# Covering a helix-and-loop face of a Deinococcus metallophosphoesterase with a nanobody

## The surface and the starting design

The binder covers a face of the target made from helices and the loops between them. Much of this face is nonpolar, with small alanines, leucines and exposed prolines. One loop adds a tryptophan, two glycines and a pair of arginines, so greasy patches lie close to positive charge and exposed backbone.

The target is a metallophosphoesterase family protein from Deinococcus, and the sequence used may be one domain of it. The binder is a nanobody, numbered sequentially along the chain shown, not by an antibody scheme. Every structure and every outcome below is computed from models; none is measured in an experiment.

Target sequence: MRVAVISDVHGNAFALEAVLRDIRAAAPDLTVNLGDQVEGSADPARALSMQAELARGGALEVRGNNEEKLWPGGRRSPLSLSYGAWLTANTDPALLARVAALPLTARAGELLAFHGTPDRAWDSLL

Starting nanobody: QVQLVETGGGLVQPGGSLRLSCTASGFTSDDYLLTWYRQAPGKQRELVAVIVSSTGVSNYTDSVRGRFTISRDNTKNMVYLQMNSLKPEDTAVYYCNVLFRNSWGQGTQVTVSS

Predicted starting complex, target first:
């Protein structure tokens, strides 16, 4: 089984477009998105839409620490306030509702996907 | 300023149901993502459900999908969480909120035990 892994798109639809071309050429059996889909200004609405289409096509997804910043009272509140208002005004709110509810871990067979550690998106491995 | 007050918690047996209510006032014409969170003893606060205030589009975490329903009534400034098929692991203080807000209310305690 061949697995393509993407992570930390951070709203960069331009980079994501190039990565998706490479993924299509490689023809993997499964794509996994390790999160941090938000928190960038290049084109976050388009980047979120493209990642939603990957998920509809069967890609696994987990949340990163930047998805948790969407939650109220998060660790990085100053970034959340200004960026959150701008993002809500400029992005389909259904896409935000989708990423806000992403799971901490995802599983396919023996594969376990997570961002930081299986217990916390903010943890560093090792 | 948005004001959010949670009610409707209580003690319930496994398999039971509760309906939580959230009075949500101070909204402007801006679109909001209204949310329910919970915090179990010794755990971090976690998202349970989210609803887009203008369209009613909703989403849930996997642990509650199919058992819990978030809804809203914009004419009454209310957000609800209907909780069915309750399990002991659903025991927590439940909070309503809005994405990107920096404060929390008192919450409402839900206890599921025999």
């Amino acid at each position: 089984m061949r697995v393509a892994v993407i992570s930390d798109v951070h709203g960069n639809a331009f980079a994501l477009e190039a990565v998706l071309r490479d993924i299509r050429a490689a023809a993997p059996d499964l794509t996994v998105n390790l999160g941090d889909q938000v928190e960038g200004s290049a084109d976050p609405a388009r980047a979120l839409s493209m990642q939603a289409e990957l998920a509809r096509g069967g890609a696994l997804e987990v949340r990163g620490n930047n998805e948790e910043k969407l939650w109220p009272g998060g660790r990085r509140s100053p970034l959340s306030l200004s960026y959150g208002a701008w993002l809500t005004a400029n992005t389909d709110p259904a896409l935000l509702a989708r990423v806000a509810a992403l799971p901490l871990t995802a599983r396919a067979g023996e594969l376990l996907a997570f961002h930081g550690t299986p217990d916390r998106a903010w943890d560093s491995l090792l | 300023q948005v004001q959010l007050v949670e009610t409707g918690g209580g003690l319930v047996q496994p398999g039971g149901s509760l309906r939580l209510s959230c009075t949500a006032s101070g909204f402007t014409s801006d679109d909001y993502l209204l949310t329910w969170y919970r915090q179990a003893p010794g755990k971090q606060r976690e998202l349970v459900a989210v609803i887009v205030s203008s369209t009613g589009v909703s989403n849930y975490t996997d642990s509650v999908r199919g058992r819990f329903t978030i809804s809203r009534d914009n004419t009454k400034n209310m957000v609800y969480l209907q909780m069915n098929s309750l399990k002991p692991e659903d025991t927590a203080v439940y909070y309503c909120n809005v994405l990107f807000r920096n404060s929390w209310g008192q919450g409402t305690q839900v206890t599921v035990s025999s």

Three regions of the target matter. The first is the loop from Trp71 to Arg76. The second is a helical patch around Leu70, Leu81 and Gly84. The third runs from Pro93 through Ala97 to Ala101. In the starting design, binder Leu33 (CDR1), Val50, Val52 and Asn59 (CDR2) face the third region. CDR3 reaches the first two: Asn97 packs against target Pro72, Leu99 against Leu70 and Trp71, and Phe100 against Leu70 and Gly84. Framework residues Tyr37, Leu47 and Trp104 also lean on the Trp71 loop.

## CDR3 and its neighbor Val52

The first step makes two substitutions, Val52Thr in CDR2 and Asn102Thr in CDR3. Together they are predicted to impair binding, so the working design stays as it is. Val52 packs on target Pro93 and Asn102 on Leu81, but the model gives no dependable placement for either threonine. Threonine is close to valine in size but more polar, which may suit Pro93 less well. The pair doesn't show how much each change matters.

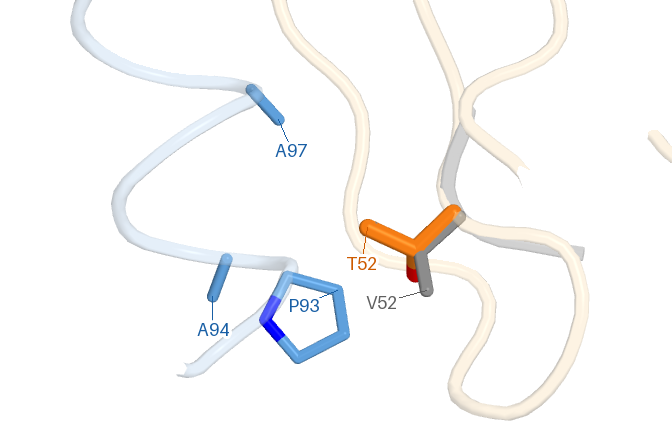
Val52Thr near target Pro93, Ala94 and Ala97, with the old side chain in gray, the new one in orange and the target's residues in blue. Here and below, any dashes link polar atoms that lie close in one sampled model; the discussion ignores those that don't recur across predictions.

The next step stays in CDR3 with Leu99Ile and Phe100Ile. The predicted effect is negative, and neither substitution is kept. Before the change, Leu99 packs on target Leu70 and Trp71, while Phe100 packs on Leu70 and Gly84 and pairs backbone to backbone with Leu70. The isoleucines can't be placed with confidence. Isoleucine is smaller than phenylalanine, so position 100 plausibly fills less of the space beside Leu70 and Gly84.

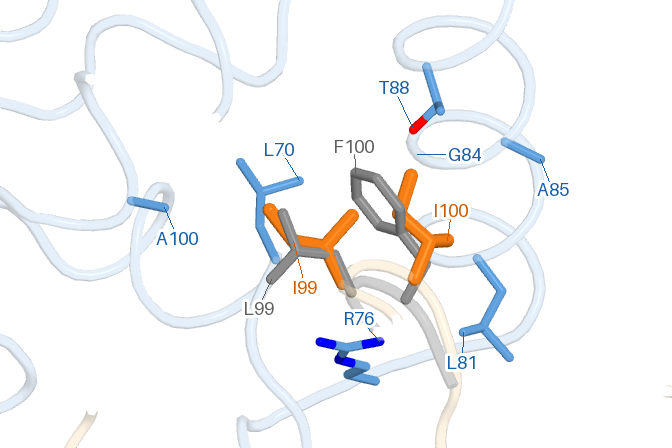
Leu99Ile and Phe100Ile beside target Leu70, Leu81, Gly84 and Ala100.

The third step combines Phe100Met with Arg101Asn. This pair is predicted to improve binding, and both substitutions enter the working design. Met100 keeps the backbone hydrogen bond with target Leu70 and the packing on Leu70 and Gly84, and it adds contact with Arg76. Arg101 only grazes Pro72 and Gly73, whereas Asn101 forms a backbone-to-backbone hydrogen bond with Gly73 and another from its own backbone to Arg76. Elsewhere, Leu47 gains Ala100 and Asn102 gives up Leu81. Methionine is long, flexible and nonpolar, which may help it follow this uneven patch, but the benefit can't be divided between the two changes.

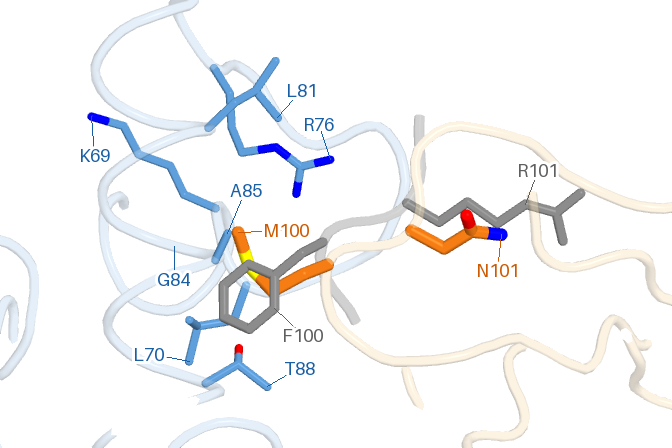
Phe100Met and Arg101Asn near target Leu70, Arg76, Leu81 and Gly84.

## Positions 33, 59 and 31 along the Pro93–Ala101 stretch

Asn59Trp and Asn102Tyr come next. They are predicted to destabilize the complex strongly, and the working design is unchanged. In it, the side chain of Asn59 hydrogen-bonds to the backbone of target Ala97 and packs on Ala101, while Asn102 makes only slight contact with Gly73 and Arg76. Neither aromatic replacement has a reliable modelled position. Tryptophan is the largest side chain of all, and it may simply be too big for the place Asn59 occupies.

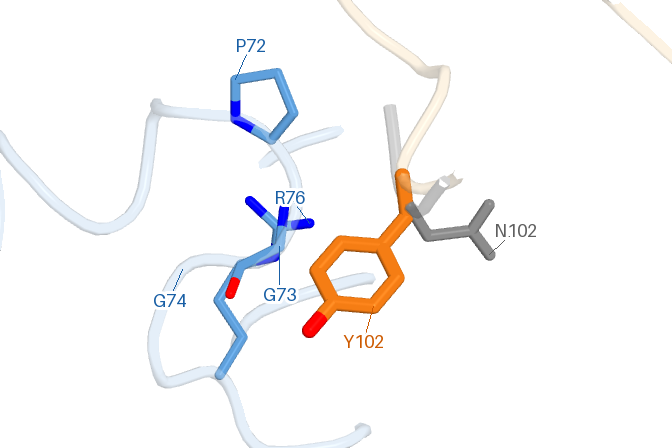
Asn102Tyr laid onto the earlier design's pose, near target Pro72, Gly73, Gly74 and Arg76.

The following step introduces two positive charges, Leu33Arg and Asn59Arg. The predicted effect is strongly negative, and both are dropped. Leu33 sits on target Pro93, Leu96 and Ala97, a wholly nonpolar set of neighbors, and Asn59 makes the contacts just described. Neither arginine is placed with confidence. An inference that fits is that a charged side chain at position 33 finds no partner among those residues and pays a cost for leaving water.

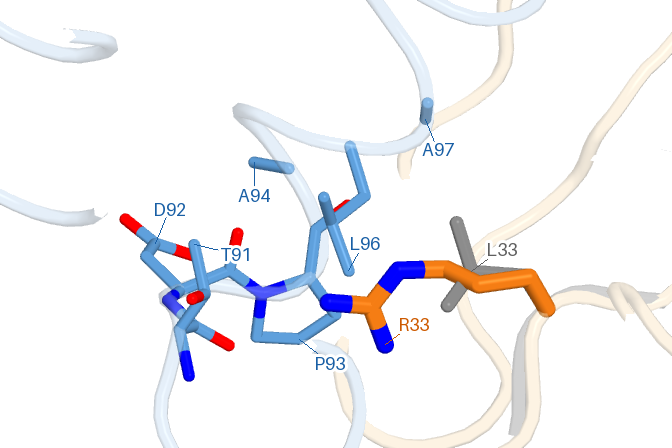
Leu33Arg laid onto the earlier design's pose, near target Pro93, Ala94, Leu96 and Ala97.

The same two positions then receive negative charges, Leu33Glu and Asn59Asp. Again the complex is predicted to be much less stable, and the working design keeps Leu33 and Asn59. The contacts at stake are the same, and the model again offers no trustworthy position for the new side chains. With either sign of charge, the likely difficulty at position 33 is polarity against a greasy surface. Asp59 is nearly the same size as asparagine, but its own share of the effect is unknown.

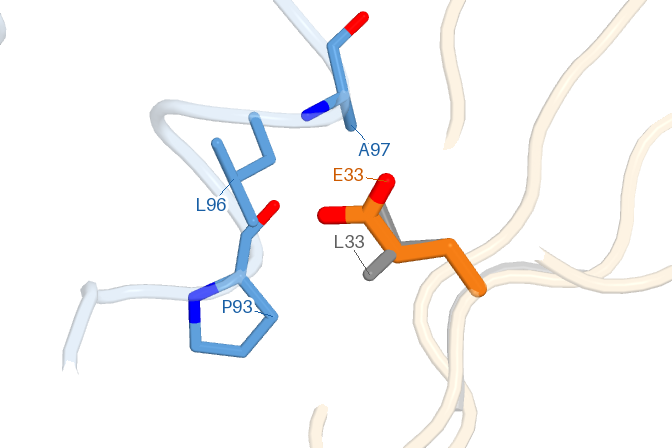
Leu33Glu laid onto the earlier design's pose, near target Pro93, Leu96 and Ala97.

Asp31Tyr in CDR1 and Asn97Arg in CDR3 form the next step. They are predicted to impair binding severely and are not carried forward. Asp31 has no steady contact with the target, while Asn97 packs on Pro72. No confident arrangement emerges for Tyr31 or Arg97. Arginine is much longer than asparagine and may crowd the contact with Pro72, though Tyr31 could be equally responsible.

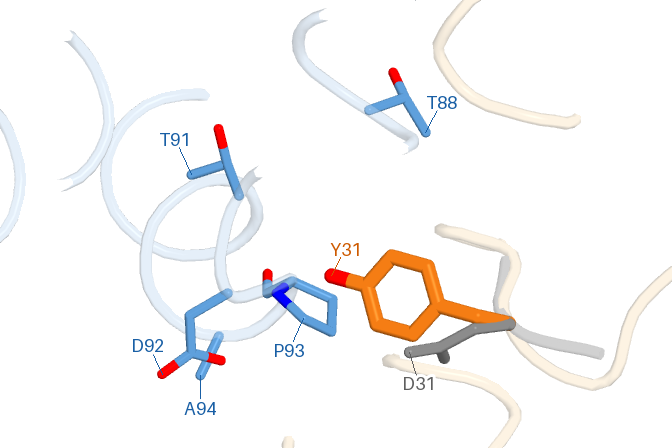
Asp31Tyr laid onto the earlier design's pose, near target Thr88, Thr91, Pro93 and Ala94.

Asp31Asn and Asn59Phe follow. This pair is predicted to stabilize the complex, and both become part of the working design. Asn31 now brushes target Pro93. Phe59 gives up the hydrogen bond to the backbone of Ala97 and the packing on Ala101, and packs on Ala97 and Arg98 instead. The nonpolar ring may make up for the lost hydrogen bond, but the gain could equally come from removing the charge at position 31.

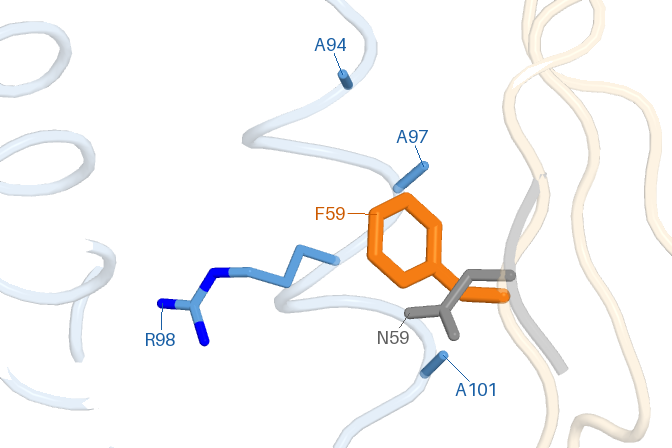
Asn59Phe near target Ala94, Ala97, Arg98 and Ala101.

## Position 50 and the far end of CDR3

Val50Tyr and Met100Phe are tested together, the second restoring the starting residue at position 100. The predicted effect is strongly negative, so Val50 and Met100 remain. Val50 packs on target Ala97 and Met100 on Leu70 and Gly84; neither aromatic side chain settles into a credible position. Tyrosine is far bulkier than valine, and there may be little room for it against Ala97.

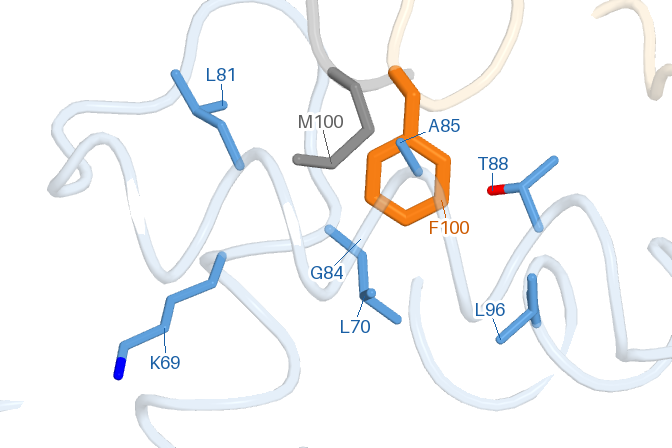
Met100Phe near target Leu70, Leu81, Gly84 and Thr88.

Val50Leu is then paired with Asn101Arg, which restores the starting residue at position 101. The pair is predicted to destabilize the complex strongly and is set aside. The contacts don't explain this. Leu50 keeps target Ala97 and adds Ala101, and Arg101 keeps the backbone hydrogen bond with Gly73 and gains one from its backbone to Arg76. Phe59 also gains Ala101, and Asn102 gains a hydrogen bond to Arg76. The only listed loss is the packing of Leu47 on Ala100, which seems small beside so large an effect.

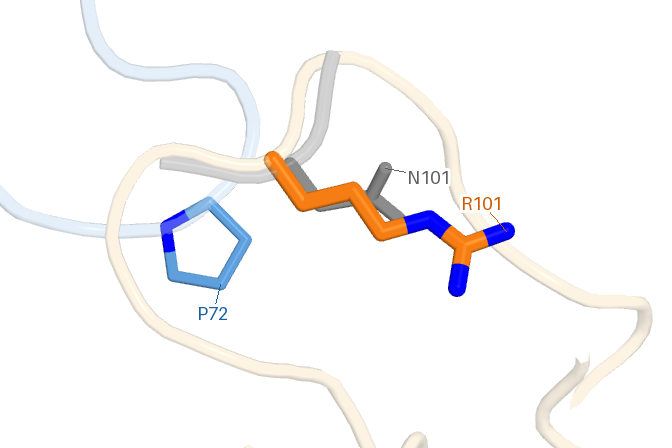
Asn101Arg near target Pro72.

Val50Phe and Val52Met enlarge two neighboring CDR2 side chains. They too are predicted to impair binding by a wide margin, and both valines stay. Val50 packs on target Ala97, and Val52 on Pro93 and Ala94. The model can't place the larger residues convincingly. Extra bulk where the two valines already sit close to the target is a plausible cause, without showing which substitution does more harm.

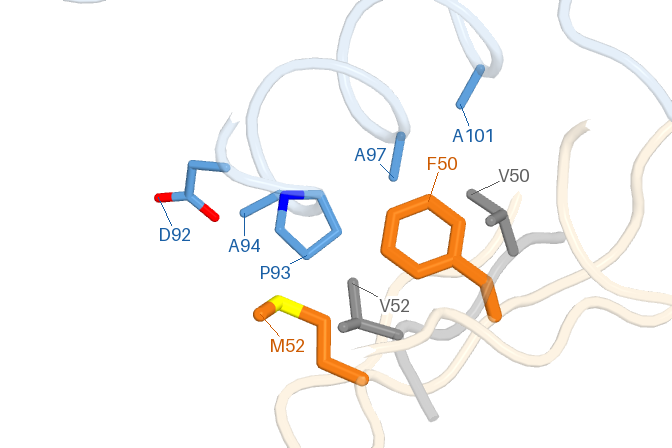
Val50Phe and Val52Met near target Pro93, Ala94, Ala97 and Ala101.

The next step pairs Met100Val with Asn102Arg. The predicted effect is negative, though less severe than in the step before, and the working design is kept. Val100 forms the backbone hydrogen bond with target Leu70 and still packs on Gly84, but its packing on Leu70 is gone. Arg102 trades slight contact with Gly73 and Gly74 for slight contact with Leu81, and Asn101 loses its hydrogen bond with Gly73. Valine is shorter than methionine, which may explain the lost packing.

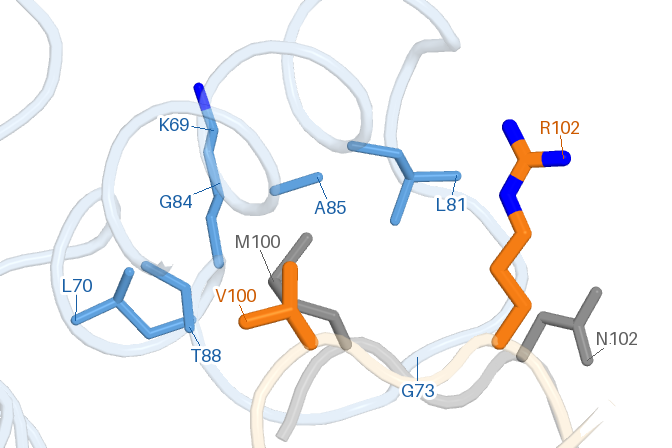
Met100Val and Asn102Arg near target Leu70, Gly73, Leu81 and Gly84.

## Position 59 again, and the Trp71–Arg76 loop

Phe59Ser and Asn102Glu are predicted to weaken binding greatly, and neither is kept. Phe59 packs on target Ala97 and Arg98, while Ser59 makes only faint contact with Ala97, Arg98 and Ala101. Glu102 is similarly loose, near Gly73, Arg76 and Leu81. Serine is small and may leave the space at position 59 largely empty, although Glu102 may contribute too.

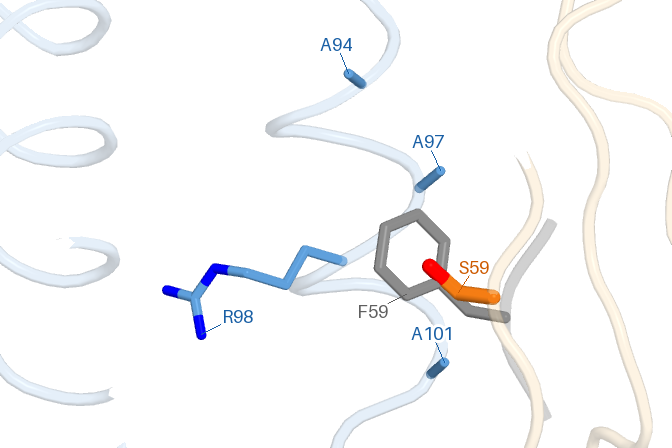
Phe59Ser near target Ala94, Ala97, Arg98 and Ala101.

Phe59Asn, a return to the starting residue, is joined by Asn97Asp. The pair is predicted to improve binding, and both enter the working design. The side chain of Asn59 hydrogen-bonds to the backbone of target Ala97 and Arg98 and packs on Ala101. Asp97 still packs on Pro72. Around the loop, Thr35 gains Pro72, Arg45 gains a side-chain hydrogen bond to the backbone of Trp71, Tyr37 moves from Trp71 to Gly73, and Trp104 leaves Pro72. Asparagine can meet exposed backbone polar groups that phenylalanine can't, a likely but unisolated part of the gain.

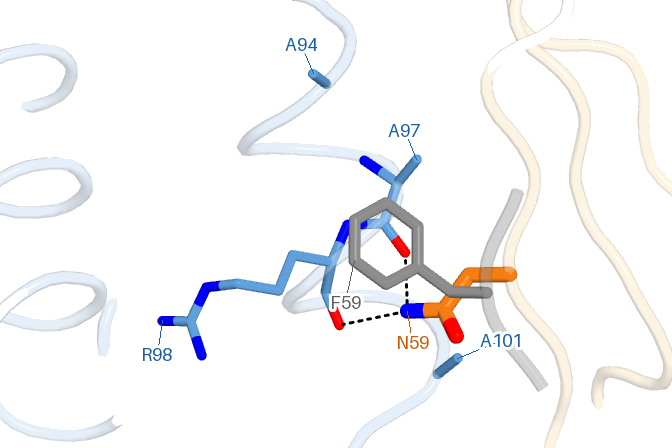
Phe59Asn near target Ala94, Ala97, Arg98 and Ala101.

Leu33Arg returns, this time with Asn102Thr. The complex is predicted to be strongly destabilized, and the working design stands. Leu33 still rests on target Pro93, Leu96 and Ala97, while the side chain of Asn102 now hydrogen-bonds to the backbone of Arg76 and packs on Arg76 and Leu81. Neither new residue is modelled with confidence. Charge against a nonpolar patch again fits the result, and the loss of Asn102 may add to it.

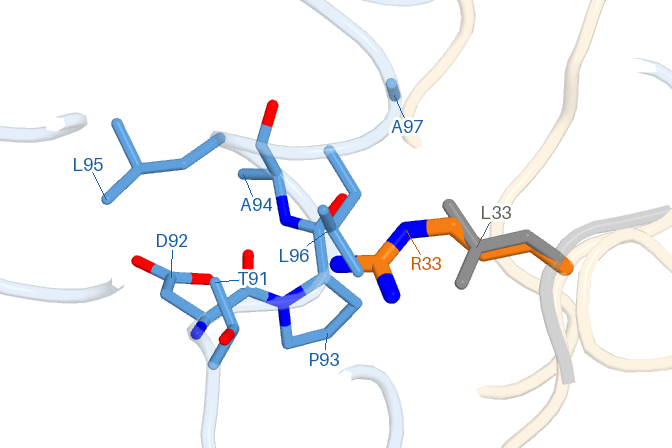
Leu33Arg laid onto the earlier design's pose, near target Pro93, Ala94, Leu96 and Ala97.

Asn101Asp and Asn102Glu place two acids beside the target's arginines. The predicted effect is strongly negative, and both asparagines are retained. The contacts don't readily account for it. Glu102 keeps the hydrogen bond to the backbone of target Arg76 and the packing on Arg76 and Leu81, while Asp101 loses only a slight touch on Arg76. Nearby, Arg45 switches its hydrogen bond from the backbone of Trp71 to that of Gly73 and no longer packs on Trp71, Tyr37 leaves Gly73, and Leu99 gains Trp71 and Ala100.

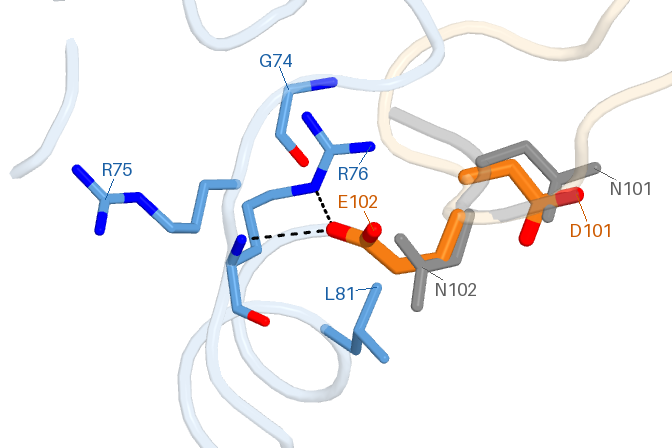
Asn101Asp and Asn102Glu near target Gly74, Arg75, Arg76 and Leu81.

## The resulting complex

The best design is therefore the one reached with Phe59Asn and Asn97Asp. It differs from the start by Asp31Asn, Asn97Asp, Phe100Met and Arg101Asn, with Asn59 back in place. It is predicted to bind far better than the starting design, and confidence in its modelled interface is moderate.

Final nanobody: QVQLVETGGGLVQPGGSLRLSCTASGFTSDNYLLTWYRQAPGKQRELVAVIVSSTGVSNYTDSVRGRFTISRDNTKNMVYLQMNSLKPEDTAVYYCDVLMNNSWGQGTQVTVSS

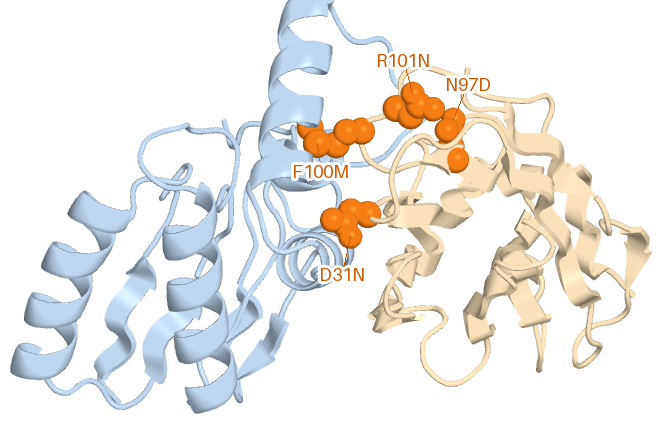
The whole final complex, with the target in pale blue, the binder in pale orange and the side chains that differ from the start as orange spheres.

## What this target wants from a binder

The predictions favor a nonpolar side chain at position 33, against target Pro93, Leu96 and Ala97. Charge there accompanies a large predicted loss in all three attempts, with three different partners. They also favor keeping valine at position 50, against Ala97: leucine, phenylalanine and tyrosine all appear in strongly unfavorable pairs. Val52, on Pro93 and Ala94, looks similar, with less evidence.

At position 59, asparagine suits the exposed backbone of Ala97 and Arg98. Phenylalanine is workable in one favorable pair, whereas tryptophan, serine and either charge appear only in unfavorable ones. At position 100, methionine suits the patch around Leu70 and Gly84 better than the alternatives tried, though always in combination. Leu99 is best left alone on present evidence.

Along the Trp71–Arg76 loop, asparagine is favored at positions 101 and 102, and a compact aspartate at 97 is preferable to a long arginine. Acids placed near Arg76 are not a dependable gain. Because every step changes two residues, these remain preferences to test one at a time, not settled rules.